Nanobody design against a periplasmic heavy metal sensor from Caldithrix sp.

The starting design is a 120-residue nanobody (VHH) that sits against a mostly helical surface of a periplasmic heavy metal sensor from Caldithrix sp., touching it with all three CDRs. All structures and binding outcomes here are computed predictions, not laboratory observations.

Target sequence: MRISNSVLKHTGLCCTIILFTLVGTILGQPRRRTLPDSSEIGVMVDTLAANLTLSDSVKSKVNRVYFASFTELKKELGGNRDDFRAMRNIRREITEKREKDTMALLNDKQKKAFTKIIEKRHNQMRERMKERRRQF

Starting design: QVQLQESGGGLVQAGGSLRLSCAASGSDISFSILGWYRQAPGKQRELVAAINIIGDAIYANSVKGRFTISRDNAANTVYLQMNSLKPEDTAVYYCNVKEDFGFSRSGDYWGQGTQVTVSS

Residues are numbered sequentially along each chain, not by an antibody scheme. In CDR1, binder F31 lies against target K116 and K120, and binder I33 against target A50 and N51. In CDR2, binder N52 hydrogen-bonds to target T53 and the backbone of A50 and N51. Binder I53 rests on target N51, A113 and I117, and binder I54 on target L52 and K109. Binder D56 hydrogen-bonds to target T53 and forms a salt bridge with K109. In CDR3, the backbone of binder F101 hydrogen-bonds to target R121, binder F103 leans on target M44, and binder R105 sits near the like charge of target R31.

Mutant 1. Carrying F103→G, the binder probably binds no differently from the starting design. The aromatic ring that covered target M44 is gone, and glycine only grazes M44 and R121. As the pose shifts, binder I53 leaves target A113 and binder D100 gains a hydrogen bond to target N51, which may offset the losses. The starting design remains the current lead.

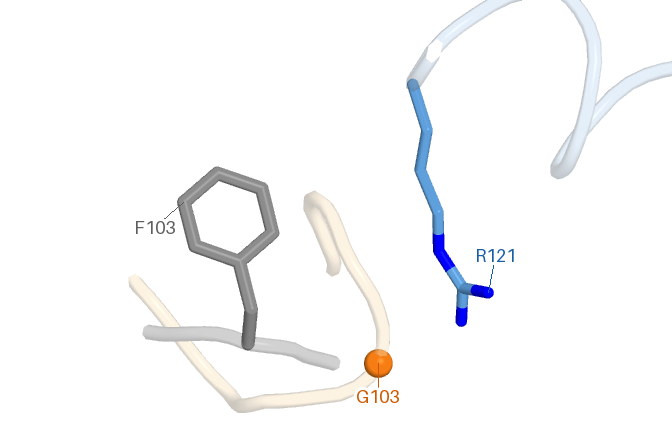
F103→G near target R121, with the old binder laid onto the new pose, the old side chain gray, the new residue orange and the target blue. Dashes in these pictures mark polar contacts in a single prediction; the discussion ignores those that don't recur across predictions.

Mutant 2. Against the target, N52→H makes for a far worse predicted binder than the current lead. Asparagine's small amide hydrogen-bonds to the target where the helix bearing A50 and N51 gives way to the loop at T53. A bulkier histidine ring probably cannot reproduce that geometry, though the mutant has no reliable pose to confirm this. The change is dropped.

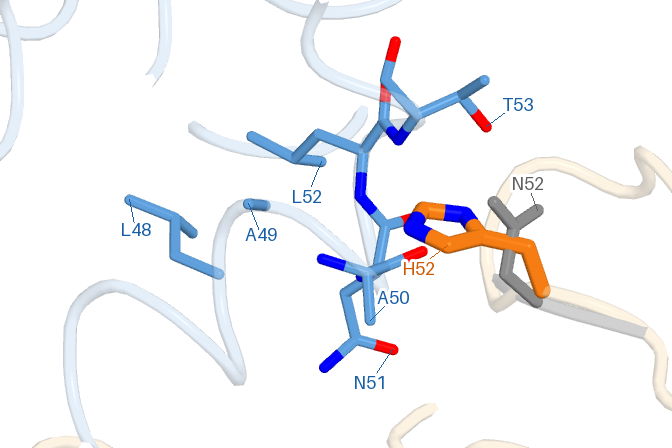
N52→H laid onto the earlier design's pose, beside target A50, N51, L52 and T53.

Mutant 3. Per the model, I54→T with D108→E probably impairs recognition of the target. Threonine stays against target K109 and adds hydrogen bonds to T53 and, through its backbone, K109, but it loses isoleucine's contact with target L52. Binder position 108 has no lasting target contact with either acid. In the shifted pose, the new polar contacts seem a poor trade for the hydrophobic one. Neither change is kept.

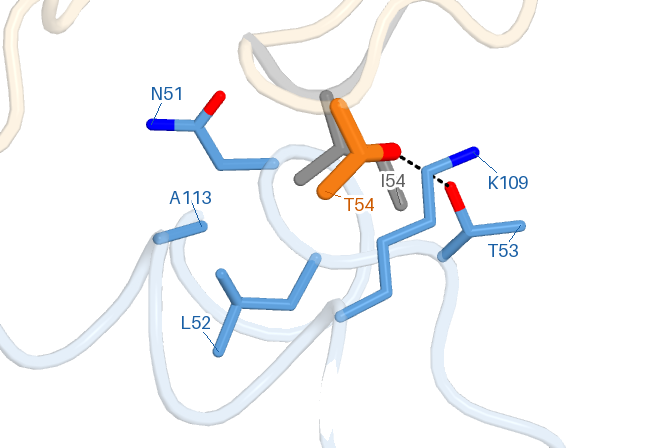
I54→T among target L52, T53, K109 and A113.

Mutant 4. If I54→V and R105→P are engineered into the current lead, the target is expected to find it a looser partner. Valine still reaches target L52 and K109 and gains a backbone hydrogen bond to K109. Proline removes the positive charge near target R31 and makes no steady contact itself. These contacts do not explain the decline; valine's smaller bulk or proline's constraint on CDR3 could be responsible. Both are dropped.

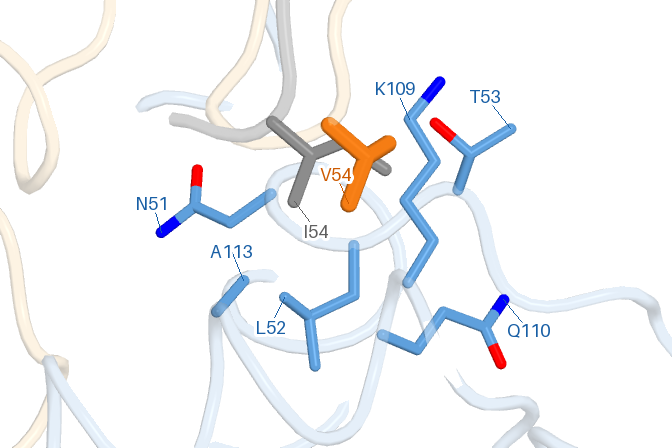
I54→V beside target L52, K109, Q110 and A113.

Mutant 5. The predicted effect of I54→T alone on binding, judged against the current lead, is a reduction. This mutant cannot be placed on the target with confidence, but it shows that threonine is unfavorable without any change at binder position 108. The patch formed by target L52 and the aliphatic stem of K109 appears to prefer a larger, nonpolar side chain. Isoleucine stays.

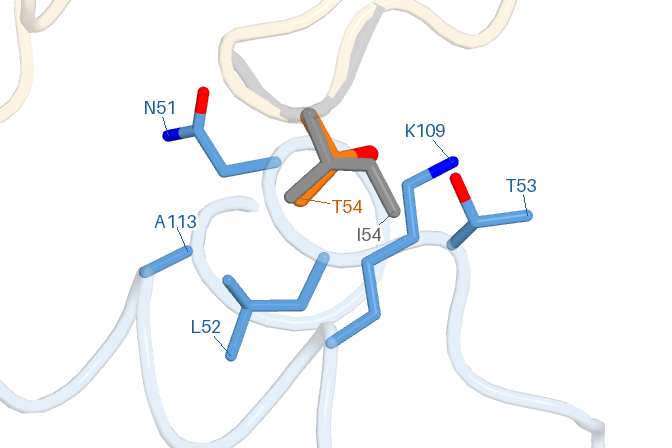
I54→T laid onto the earlier design's pose, near target L52, T53 and K109.

Mutant 6. Carrying N52→L and I53→H, the binder is probably much weaker than the current lead. Leucine has no side-chain groups to replace asparagine's hydrogen bonds, and histidine brings a polar ring to where isoleucine met the nonpolar target residues A113 and I117. Either could be costly, but no trustworthy pose emerges and their effects cannot be separated. Neither is kept.

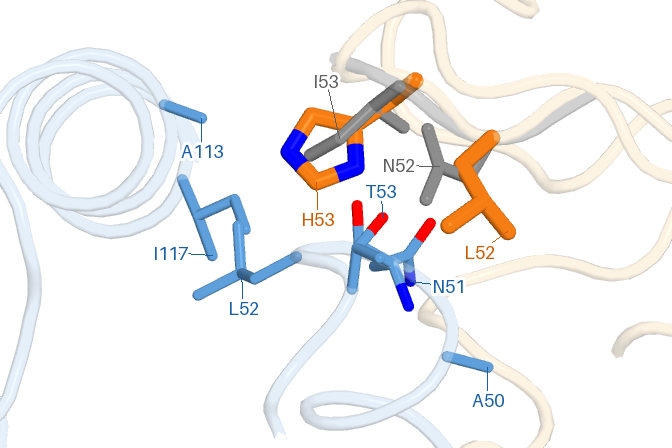
N52→L and I53→H laid onto the earlier design's pose, with target A50, N51, T53, A113 and I117.

Mutant 7. Against the target, N52→M with F103→D makes for a far worse binder in the model. Its placement is uncertain, so only the old contacts offer clues. Methionine, like histidine and leucine, lacks the amide that bonded to target A50, N51 and T53. Since removing the binder's F103 ring was tolerated in mutant 1, position 52 is the likelier cause, although a charge beside target M44 may also hurt. Both changes are dropped.

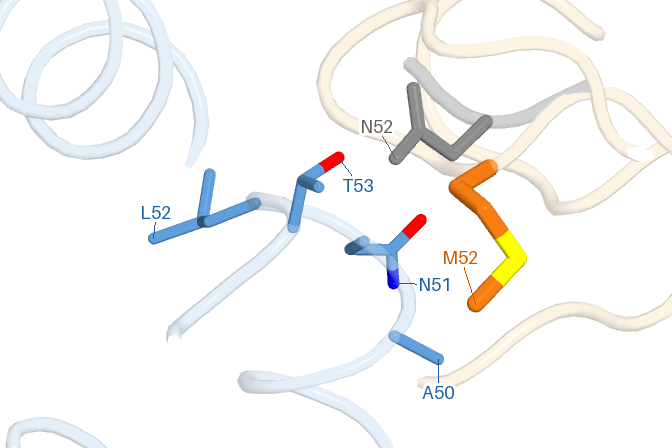
N52→M laid onto the earlier design's pose, against target A50, N51, L52 and T53.

Mutant 8. Per the model, F31→L with S106→W probably enhances recognition of the target greatly. Leucine lies against target K116 and K120 as phenylalanine did. Tryptophan, replacing a serine with no steady contact, only brushes target I3 and T47. The pose moves, however: binder E99 forms a salt bridge with target K120 and binder S104 hydrogen-bonds to the backbone of target E40, while binder D56 loses its salt bridge to target K109. The gain may come from this reseating, and neither change can be credited alone. This mutant becomes the current lead.

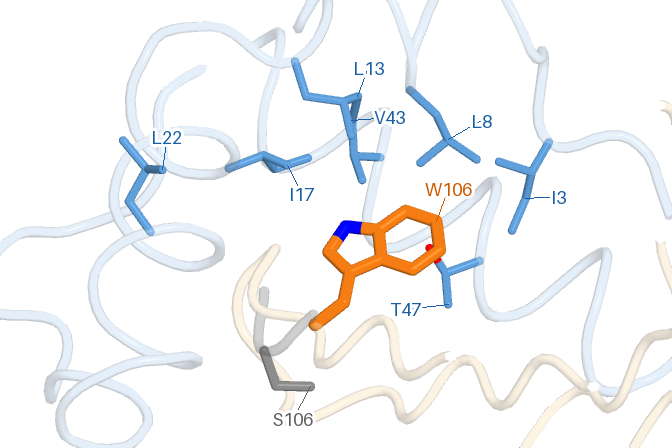
S106→W with target residues including I3, L22, V43 and T47.

Mutant 9. If F103→G is engineered into this new lead, the target is predicted to find it a looser partner. Phenylalanine has no steady target contact here, and glycine only skims target M44 and R121. Elsewhere, binder S104 loses its bond to target E40 and binder D100 comes off target T47, while new contacts form with target L13, F20 and V23. The same change was neutral earlier, so glycine's flexibility may matter only in the present arrangement of CDR3. Phenylalanine stays.

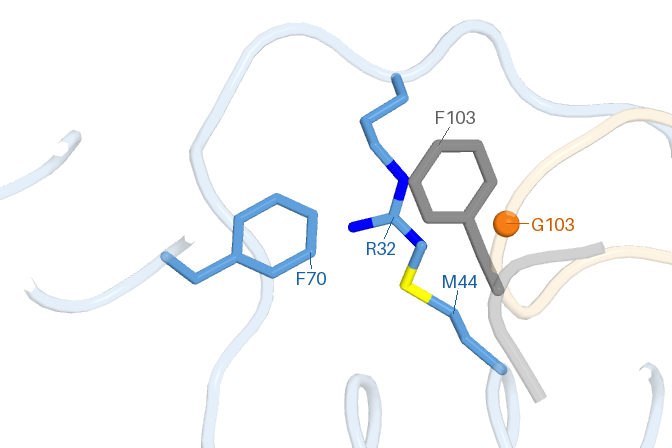
F103→G with target R32, M44 and F70.

Mutant 10. The computed effect of I53→Y on binding, judged against the current lead, is a large reduction. Isoleucine nestles among target N51, L52, A113 and I117, where two helices meet. The mutant has no dependable pose, but tyrosine's long ring and hydroxyl probably fit this largely nonpolar groove badly, as histidine may have in mutant 6. The change is dropped.

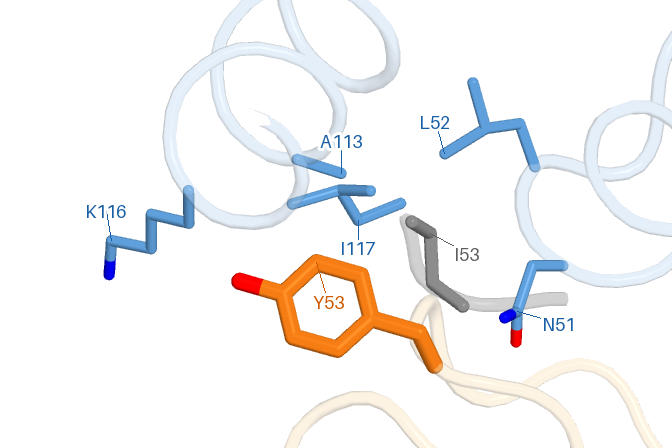
I53→Y among target N51, L52, A113, K116 and I117.

Mutant 11. Carrying D56→A and I58→R, the binder is probably far weaker than the current lead. Alanine cannot make aspartate's hydrogen bond to target T53, and arginine replaces a residue with no steady target contact. Together they also make CDR2 more positive, which may be unwelcome near target K109. Without a reliable pose or separate mutants, the cause stays open. Neither change is kept.

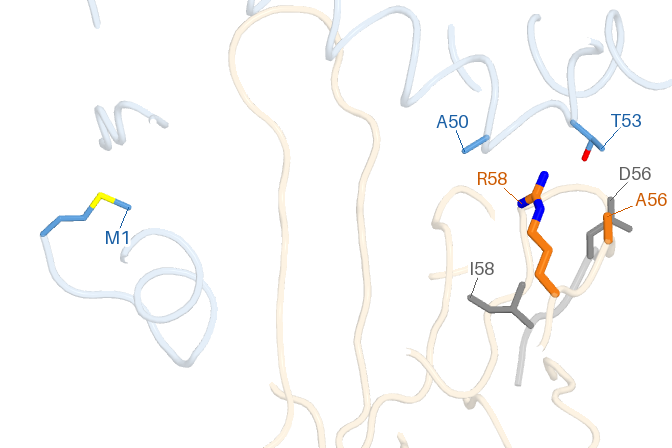
I58→R and D56→A with target M1, A50 and T53.

Mutant 12. Against the target, L31→M with R105→P makes for a much worse modelled binder. Methionine keeps leucine's contacts with target K116 and K120. Proline removes a like charge near target R128 and settles against target E40 and M44. In the shifted pose, though, binder I53 leaves target L52, binder D100 leaves target T47, and binder S104 loses its bond to E40. Proline may distort CDR3, which would also fit mutant 4, but neither mutant isolates it. Both changes are dropped.

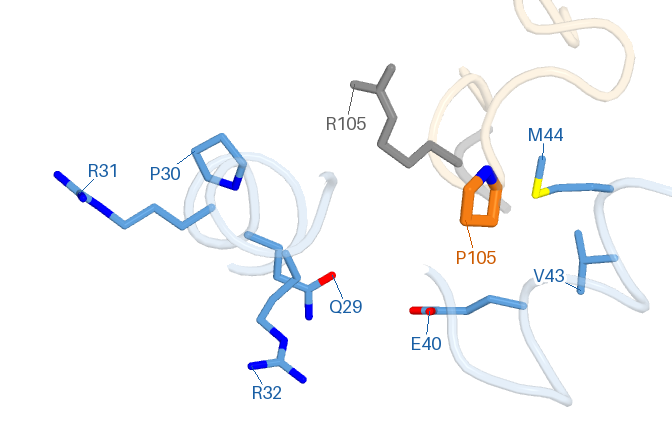
R105→P near target R31, E40, V43 and M44.

Mutant 13. Per the model, S104→G probably enhances recognition of the target. Serine's hydrogen bond to the backbone of target E40 disappears, and glycine makes only glancing contact with target L22, E40, V43 and M44. The contacts do not account for the gain; glycine may let the loop turn with less strain. This mutant becomes the current lead.

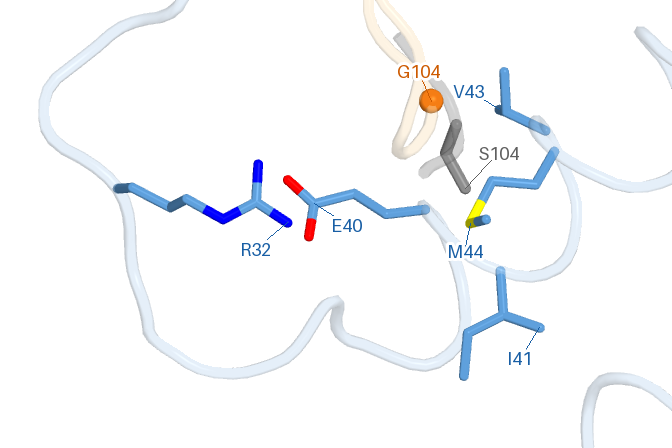
S104→G beside target E40, I41, V43 and M44.

Mutant 14. If R105→H is engineered into the current lead, the target is expected to find it an essentially unchanged partner. Arginine only grazes target P30, whereas histidine rests on target T25 and hydrogen-bonds to E40. The added contacts bring no clear benefit, suggesting that this side chain contributes little. Arginine stays.

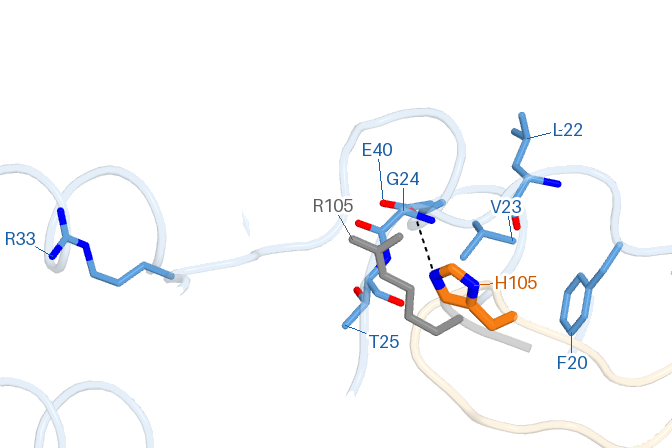
R105→H with target residues including T25, R33 and E40.

Mutant 15. The predicted effect of I33→R with W106→I on binding, judged against the current lead, is an improvement. Arginine preserves the contacts with target A50 and N51 and adds a hydrogen bond to N51. Tryptophan, which in the current lead touches target L19 and hydrogen-bonds to T47, gives way to an isoleucine seated on target V43 and T47. The added bond, a closer hydrophobic fit to the helix, or both may be responsible. Both changes are kept.

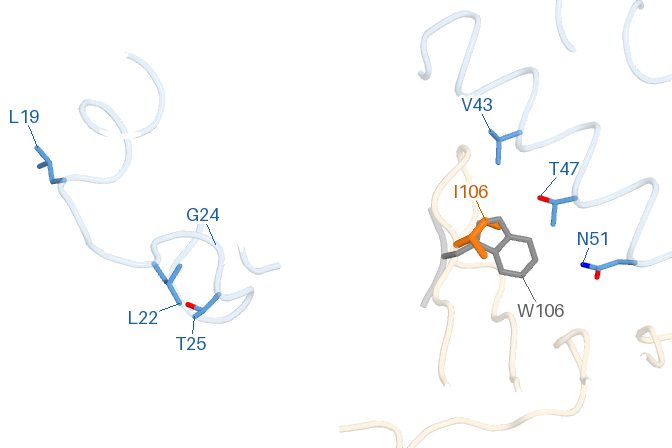
W106→I with target residues including L19, V43 and T47.

The best design overall is mutant 15, which differs from the start by F31→L, I33→R, S104→G and S106→I. It is predicted to bind far better than the starting design, and its interface is modelled with confidence.

Final design: QVQLQESGGGLVQAGGSLRLSCAASGSDISLSRLGWYRQAPGKQRELVAAINIIGDAIYANSVKGRFTISRDNAANTVYLQMNSLKPEDTAVYYCNVKEDFGFGRIGDYWGQGTQVTVSS

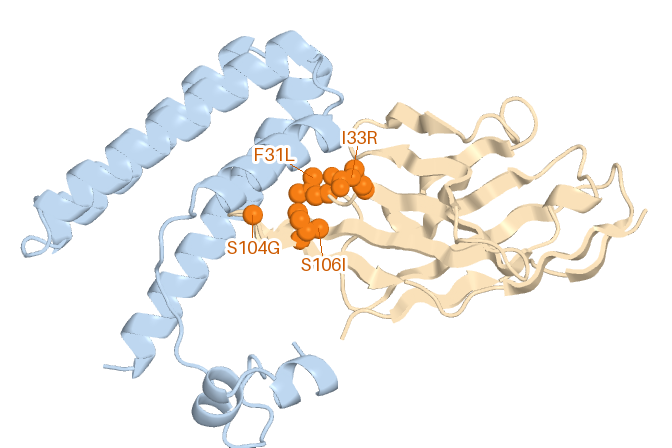
The final complex, with the target pale blue, the binder pale orange and the side chains that differ from the start as orange spheres.

The predictions favor a binder anchored by CDR2 around target A50 to T53. Binder position 52 calls for asparagine's compact amide. Positions 53 and 54 suit isoleucine, which covers target L52 and the neighboring helix at K109, A113 and I117. Binder D56 supplies an acid for target T53 and K109, though it was replaced only alongside another change.

Around this anchor, the favored binder has leucine at 31 against target K116, I117 and K120, arginine at 33 bonding to target N51, and a branched hydrophobe at 106 on target V43 and T47; each arrived in a paired change. Binder E99 and D100 form salt bridges with target K120 and R121. Glycine is favored over serine at binder position 104, phenylalanine is best kept at 103, where it ends up against target P36, and 105 accepts arginine or histidine. The predictions argue against replacing binder N52, putting an aromatic ring at 53 or threonine at 54 and, less certainly, against valine at 54, proline at 105 or a more positive CDR2.